Student: The target is a phosphatase from Actinomycetota. Its site spans helices and loops, mixing charged and hydrophobic side chains.

Target sequence: MDGTIIDSEPLWLQAEIQVMAELGCHWDEQDQINCLGGPMERTEKYMQDRSGNVKPYGYFGQRLNEVMKLKFVKDLELIPNALELIKKSKEAGLKTALVTASGRELMNSALTRFPENSFDIAISRDDVANSKPHPEPYLMAAERLKVKIDECLVLEDSMTGVRAGLDSGAQVVAISHIISIANEENLRVISNLSEITFKQLVEWYPFLDRAVRHDR

Starting minibinder: MKLIRLVLEDATGDGAWLNVQLISRVKKGFKVSYLQVDLPVEEGETLDEVIEKAEKELEKIAKKYPVAHADVYVGGVYAALFPNEEVIKKVLAQ

Here is the predicted structure of the unmutated complex.
Amino acid sequence: MDGTIIDSEPLWLQAEIQVMAELGCHWDEQDQINCLGGPMERTEKYMQDRSGNVKPYGYFGQRLNEVMKLKFVKDLELIPNALELIKKSKEAGLKTALVTASGRELMNSALTRFPENSFDIAISRDDVANSKPHPEPYLMAAERLKVKIDECLVLEDSMTGVRAGLDSGAQVVAISHIISIANEENLRVISNLSEITFKQLVEWYPFLDRAVRHDR
Amino acid sequence: MKLIRLVLEDATGDGAWLNVQLISRVKKGFKVSYLQVDLPVEEGETLDEVIEKAEKELEKIAKKYPVAHADVYVGGVYAALFPNEEVIKKVLAQ
Repeated sequence: MDGTIIDSEPLWLQAEIQVMAELGCHWDEQDQINCLGGPMERTEKYMQDRSGNVKPYGYFGQRLNEVMKLKFVKDLELIPNALELIKKSKEAGLKTALVTASGRELMNSALTRFPENSFDIAISRDDVANSKPHPEPYLMAAERLKVKIDECLVLEDSMTGVRAGLDSGAQVVAISHIISIANEENLRVISNLSEITFKQLVEWYPFLDRAVRHDR
Repeated sequence: MKLIRLVLEDATGDGAWLNVQLISRVKKGFKVSYLQVDLPVEEGETLDEVIEKAEKELEKIAKKYPVAHADVYVGGVYAALFPNEEVIKKVLAQ
């Protein structure tokens, strides 16, 4: 979801600045880099240390989600080409899933920015026992869609999501600068979503002519 | 780099891996890149031994590239991290 089909990073930075400012703390470029691309647990630990550990552990993750929920409803922009790929996939008769490491409330807030029926199913962190990088979220999506995982294409921009997709047995298109991953056989790397069209995906993955899902 | 352990119990499941964020200075800010390294887990190895492998691999990478931070996963569990504020400051200062 984040960085794949929604342009959420500017909003995450705004939320980080806002949450730290509520505690009288400064947030600069160095702070941003320490948290960028990492799991929420890294962000929580970093913000706790930066603010002097005056809040209960988990405070920042919760506060960030509260702020981001409002920002997603109001200000969220979609990644260029994301809507076109979703539309073309639905027109081709493909099943689509949204699979996110975000909680249900934040996922639902993001869904308000998409046309109705853009996704046949949506799977949040709250729907699984094991989140990314565990393959369960993608395996659950395939099961609920009643499709074979080896006939699924996963679009991902995170290392934890790419690992989850690969370990599930899906084909994976990574949207990021990734230097090396152990299982490269089922992986294709692109710099951004605008590099591909739906036609190009079908050329790379002929099974998309019938019915598969794609998602972050 | 400084190790921060997040899990006190032995992780379960197969395999471990290291996610590394690389950073460089560019005209309009900074650029990040990602490297994932598999960490083989042998039967009977403790979490500490796996993290030690991760640290050794990270040291090799850090000799070649500016590392911003790294994350260790064992059996799918986020087990440890390596922040690197000194390198981030150095790269941002050029």

Tutor: Every structure and outcome here is computed, so each verdict reflects a predicted interface rather than an experiment. We compare each mutant with the incumbent, the best design so far.

Student: Binder Val32, on the second strand, rests against target Leu36. Does Val32 to Thr do anything to binding at all?

Tutor: Not really, it's predicted to be neutral, so Val stays. Thr only grazes target Leu36 and His177, and its similar size may explain the tolerance.

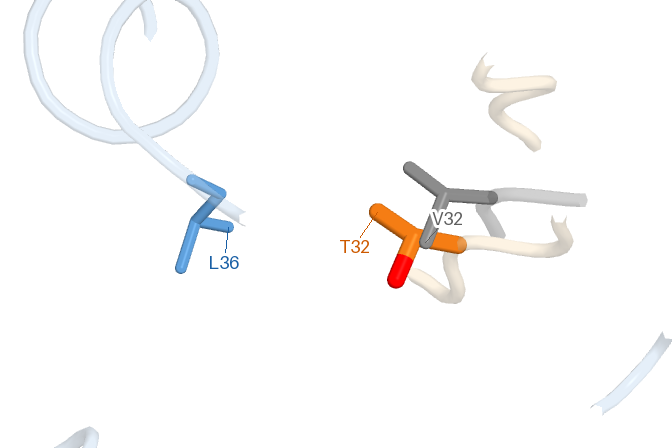
Val32 to Thr near target Leu36, with the old side chain gray, the new one orange and target residues blue. Each close-up shows one of several predicted models, with close polar atoms joined by dashes; the text follows the consensus of the predictions, so the two can differ.

Student: Binder His69, on the third strand, touches target Asn34 and hydrogen-bonds to Arg42 and the Ile33 backbone. Would His69 to Phe hurt how this binder sticks?

Tutor: No, it's expected to help, actually, and Phe69 joins the incumbent. It gives up those hydrogen bonds but lies against all three residues, while binder Gln21 gains a bond to target Arg42. A larger, nonpolar ring probably covers this patch better.

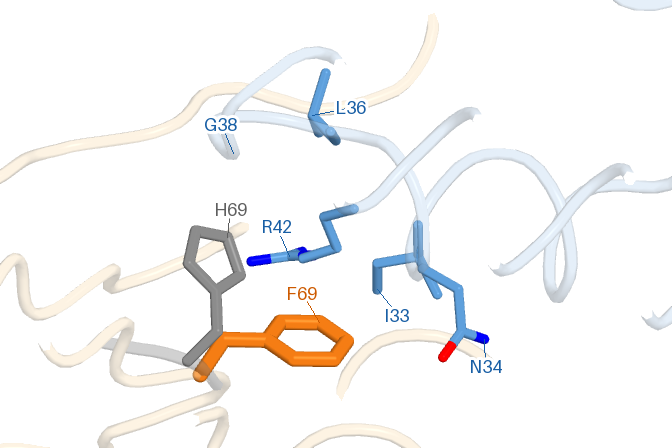
His69 to Phe beside target Ile33, Asn34 and Arg42.

Student: Besides that ring's contacts, binder Leu92 on the second helix touches target Glu29 and Gln30. Would Phe69 to Glu with Leu92 to Ser hurt the binder's grip?

Tutor: Yes, predicted binding weakens greatly, and neither edit is kept. The mutant has no reliable placement on the target. Losing hydrophobic cover at both positions could be responsible, but their effects can't be separated.

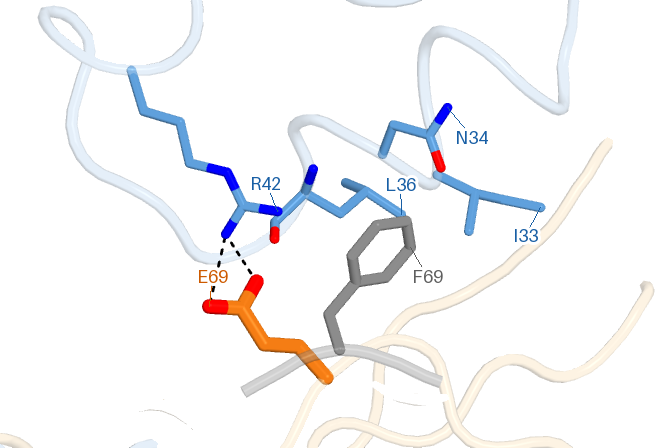
Phe69 to Glu with target Ile33, Asn34, Leu36 and Arg42.

Student: Binder Leu6, in a loop, meets target Lys45, and binder Phe30, on the second strand, covers target Glu29, Gln32, Ile33 and Leu36. Does Leu6 to Trp with Phe30 to Lys make a weaker or stronger partner?

Tutor: Weaker, the prediction suggests, so the incumbent stands. Trp6 adds contact with target Glu41. Lys30 forms a salt bridge with target Glu29 but loses Gln32. An exposed charge pair may not repay the loss of a ring, though Trp6 could also be at fault.

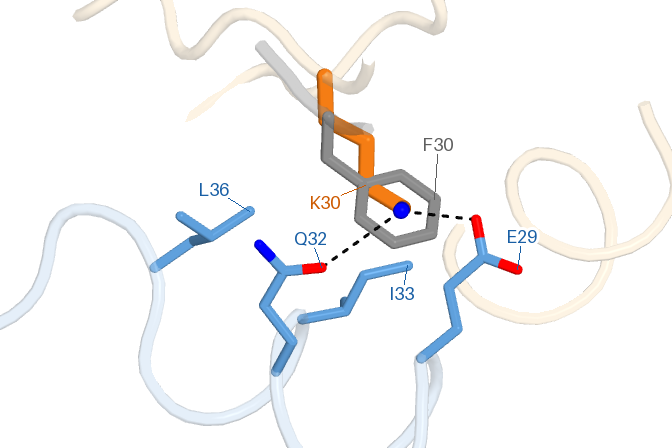
Phe30 to Lys among target Glu29, Gln32, Ile33 and Leu36.

Student: Binder Arg25, on the first strand, forms a salt bridge with target Glu29, as binder Asp71, on the third, does with target Arg42. Should I worry that Arg25 to Gln with Asp71 to Glu might wreck binding?

Tutor: Yes, binding is predicted to worsen sharply, and both are dropped. No trustworthy arrangement emerges. Gln removes a charge and Glu moves one farther out, so either bridge might suffer.

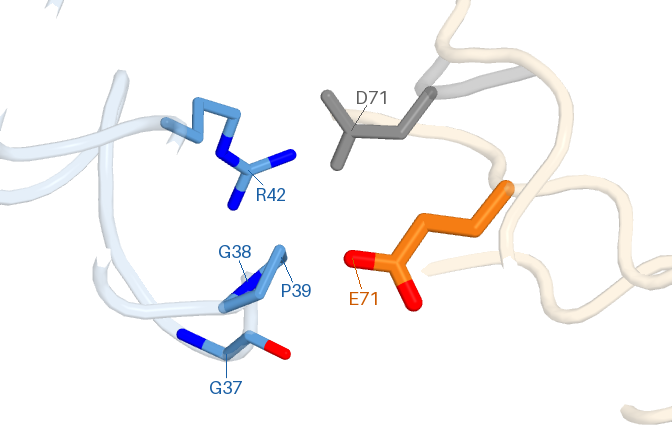
Asp71 to Glu near target Gly37, Gly38, Pro39 and Arg42.

Student: Binder Tyr78, on the fourth strand, touches target Pro39, Glu41 and Arg42. Does Tyr78 to Gln, with the bridging Asp71 to Ser, do anything to binding?

Tutor: Not really, the prediction is about level, and the incumbent stays. Ser71 has no steady contact, Gln78 hydrogen-bonds to the backbone of target Gly37, and the binder shifts. New hydrogen bonds to target His177 and Arg163 may offset the lost salt bridge.

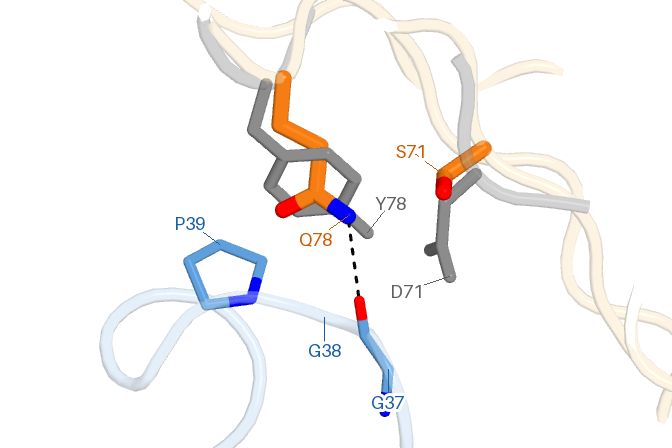
Tyr78 to Gln and Asp71 to Ser near target Gly37, Gly38 and Pro39, with the old binder overlaid on the new pose.

Student: Would binder Leu92 to Tyr, where Leu meets target Glu29 and Gln30, hurt how the binder sticks?

Tutor: Yes, it's predicted to hurt, so Leu stays. Tyr keeps both neighbors and also reaches target Ile33, so the contacts don't explain the loss. Perhaps the ring is too bulky here.

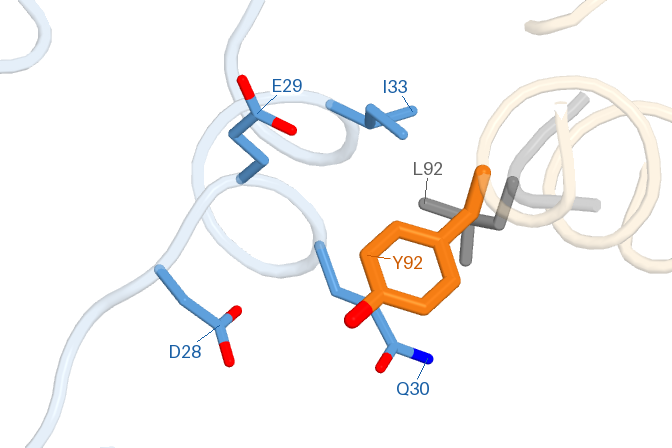
Leu92 to Tyr beside target Glu29, Gln30 and Ile33.

Student: Binder Leu35, on the second strand, touches target Ser180. Would Leu35 to Phe, plus Leu92 to Arg beside target Glu29 and Gln30, hurt the grip?

Tutor: Yes, modelled binding weakens, and neither is adopted. Phe35 touches target Ile179 and Ile181 instead. Arg92 leaves target Glu29 and hydrogen-bonds to Tyr46 and the Gln30 backbone. Several contacts elsewhere disappear, suggesting that the larger side chains disturb the overall fit.

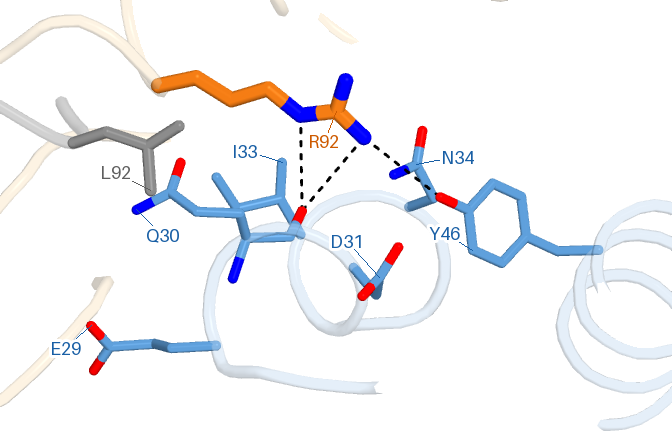
Leu92 to Arg with target Glu29, Gln30 and Tyr46.

Student: Binder Asp71 pairs with target Arg42. With Asp71 to Glu alone, is the mutant a weaker or stronger partner?

Tutor: Much weaker, it appears from the prediction, so Asp stays. Glu loses the salt bridge and merely brushes target Pro39. Since the smaller Ser is tolerated alongside Gln78, the trouble is probably the extra length more than the missing bridge.

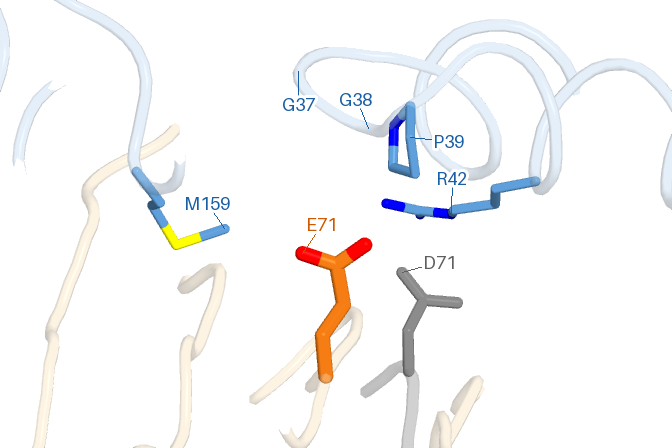
Asp71 to Glu with target Pro39, Arg42 and Met159.

Student: Take Phe30 to Asn with Asp71 to Pro, replacing the binder's ring over target Ile33 and Leu36 and its bridge to target Arg42. Should I worry about binding?

Tutor: Yes, it's predicted to be far worse, and the incumbent holds. The binder finds no convincing position. Asn offers little hydrophobic surface and Pro disrupts a strand's hydrogen bonding, so either could contribute.

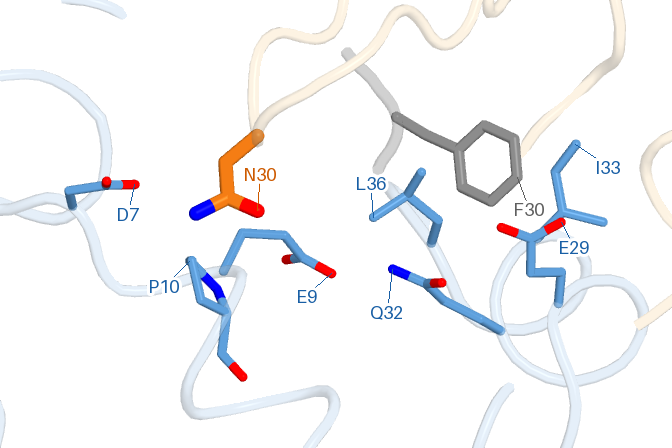
Phe30 to Asn, overlaid on the earlier pose, near target Glu29, Gln32, Ile33 and Leu36.

Student: Binder Phe30 spans target Glu29, Gln32, Ile33 and Leu36. Does Phe30 to Val do anything to binding?

Tutor: Yes, it weakens predicted binding, so Phe stays. Val reaches only target Ile33, and binder Arg25 loses its bridge to target Glu29. Being hydrophobic seems insufficient without the ring's reach.

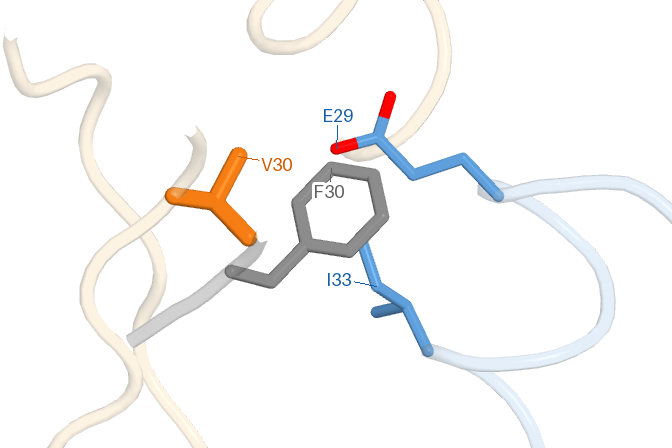
Phe30 to Val near target Glu29 and Ile33, with the old binder overlaid on the new pose.

Student: Binder Tyr78 lies against target Pro39, Glu41 and Arg42. Would Tyr78 to Leu hurt how it sticks?

Tutor: Yes, it's predicted to hurt badly, and Tyr stays. Leu retains only target Pro39, and binder Gln21 loses its bonds to target Gly37 and Arg42. Given that Gln78 is tolerated with Ser71, this partly charged patch may prefer a longer side chain with a polar tip.

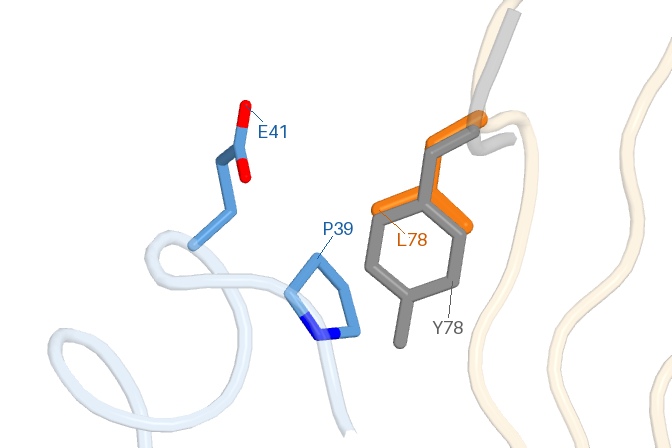
Tyr78 to Leu near target Pro39 and Glu41, with the old binder overlaid on the new pose.

Student: Binder Gln36, on the second strand, touches target Met159, while binder Gly76, in a loop, has no steady partner. Would Gln36 to Glu with Gly76 to Tyr hurt the grip?

Tutor: No, it's expected to improve, and both enter the incumbent. Glu36 forms a salt bridge with target Arg163, bonds backbone to backbone with Ser180 and touches Ile181. Tyr76 settles against target Pro133, His134 and Pro135 and hydrogen-bonds to Asp167. Charge pairing and newly covered surface both plausibly help, but neither is isolated.

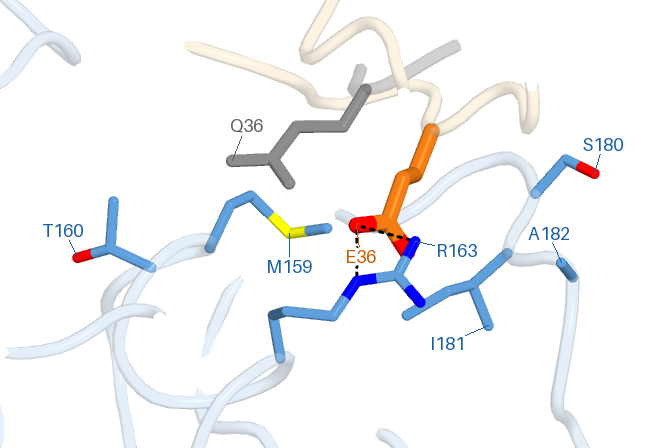
Gln36 to Glu among target Met159, Arg163, Ser180 and Ile181.

Student: Binder Phe69 covers target Ile33, Asn34 and Arg42. Is the Phe69 to Asn mutant a weaker or stronger partner?

Tutor: Far weaker, by prediction, so Phe remains. There is no dependable complex to inspect. With Phe ahead of His, and Glu faring badly in a pair, this position seems to want a broad, nonpolar ring.

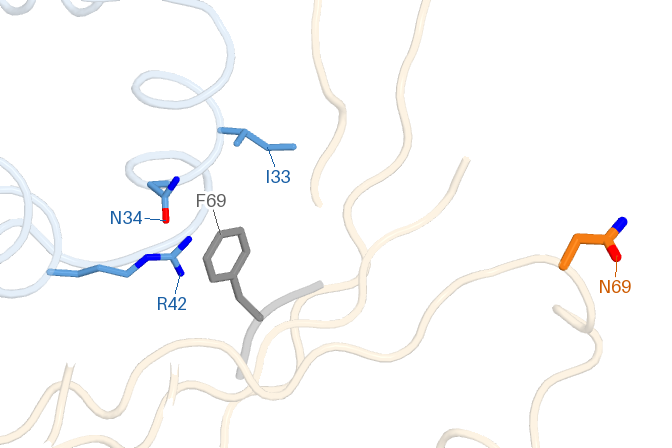
Phe69 to Asn, overlaid on the earlier pose, beside target Ile33, Asn34 and Arg42.

Student: Binder Val32 now just grazes target Leu36 and His177, and binder Leu92 touches target Glu29, Gln30 and Ile33. Should I worry that Val32 to Thr with Leu92 to Ala might wreck binding?

Tutor: No, the pair is predicted to enhance it, and both are kept. Thr32 grazes the same residues, Ala92 touches only target Gln30, and binder Phe30 regains contact with target Gln32. A small side chain may let the helix settle better. Thr's earlier neutrality points toward Ala, but that comes from a different background, so the credit is uncertain.

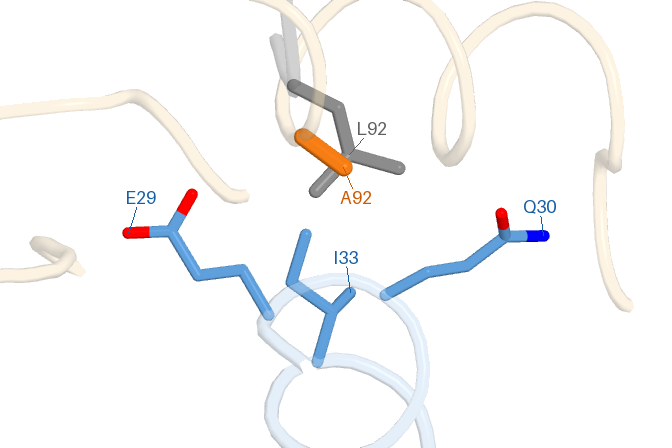
Leu92 to Ala beside target Glu29, Gln30 and Ile33.

Student: Which design is best overall?

Tutor: The one carrying Val32 to Thr, Gln36 to Glu, His69 to Phe, Gly76 to Tyr and Leu92 to Ala. Its predicted binding is far better than the start's, and its interface is modelled confidently.

Final sequence: MKLIRLVLEDATGDGAWLNVQLISRVKKGFKTSYLEVDLPVEEGETLDEVIEKAEKELEKIAKKYPVAFADVYVGYVYAALFPNEEVIKKVAAQ

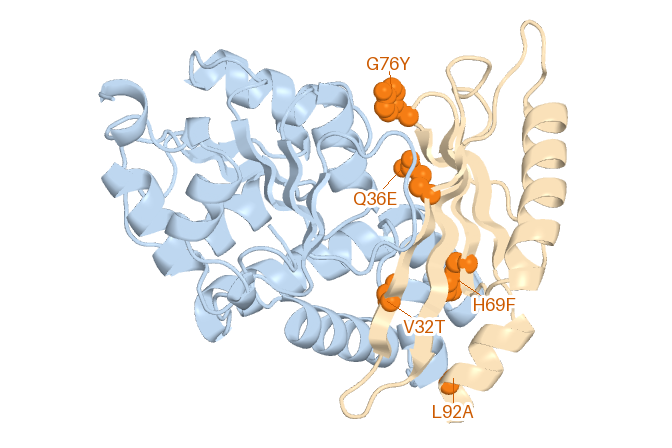
The final complex, with the target pale blue, the binder pale orange and side chains that differ from the start as orange spheres.

Student: So what does this target want from a binder?

Tutor: The predictions favor aromatic rings at binder positions 30 and 69, around target Ile33, and Tyr78 against target Pro39 and Glu41. They also favor the combination of an acid at binder position 36, facing target Arg163, and Tyr76, reaching target Pro133 to Pro135 and Asp167.

The favored design pairs its second strand, through the backbones of Tyr34 and Glu36, with the target loop from His177 to Ser180. It also keeps salt bridges from binder Arg25 to target Glu29 and from binder Asp71 to target Arg42, although Ser71 with Gln78 is a comparable alternative in an earlier design.

At binder position 92, the predictions prefer small Ala, at least alongside Thr32, and discourage added bulk. They also argue against swapping the binder's rings at 30 and 69 for small or charged side chains, lengthening Asp71 to Glu, or putting Leu at 78.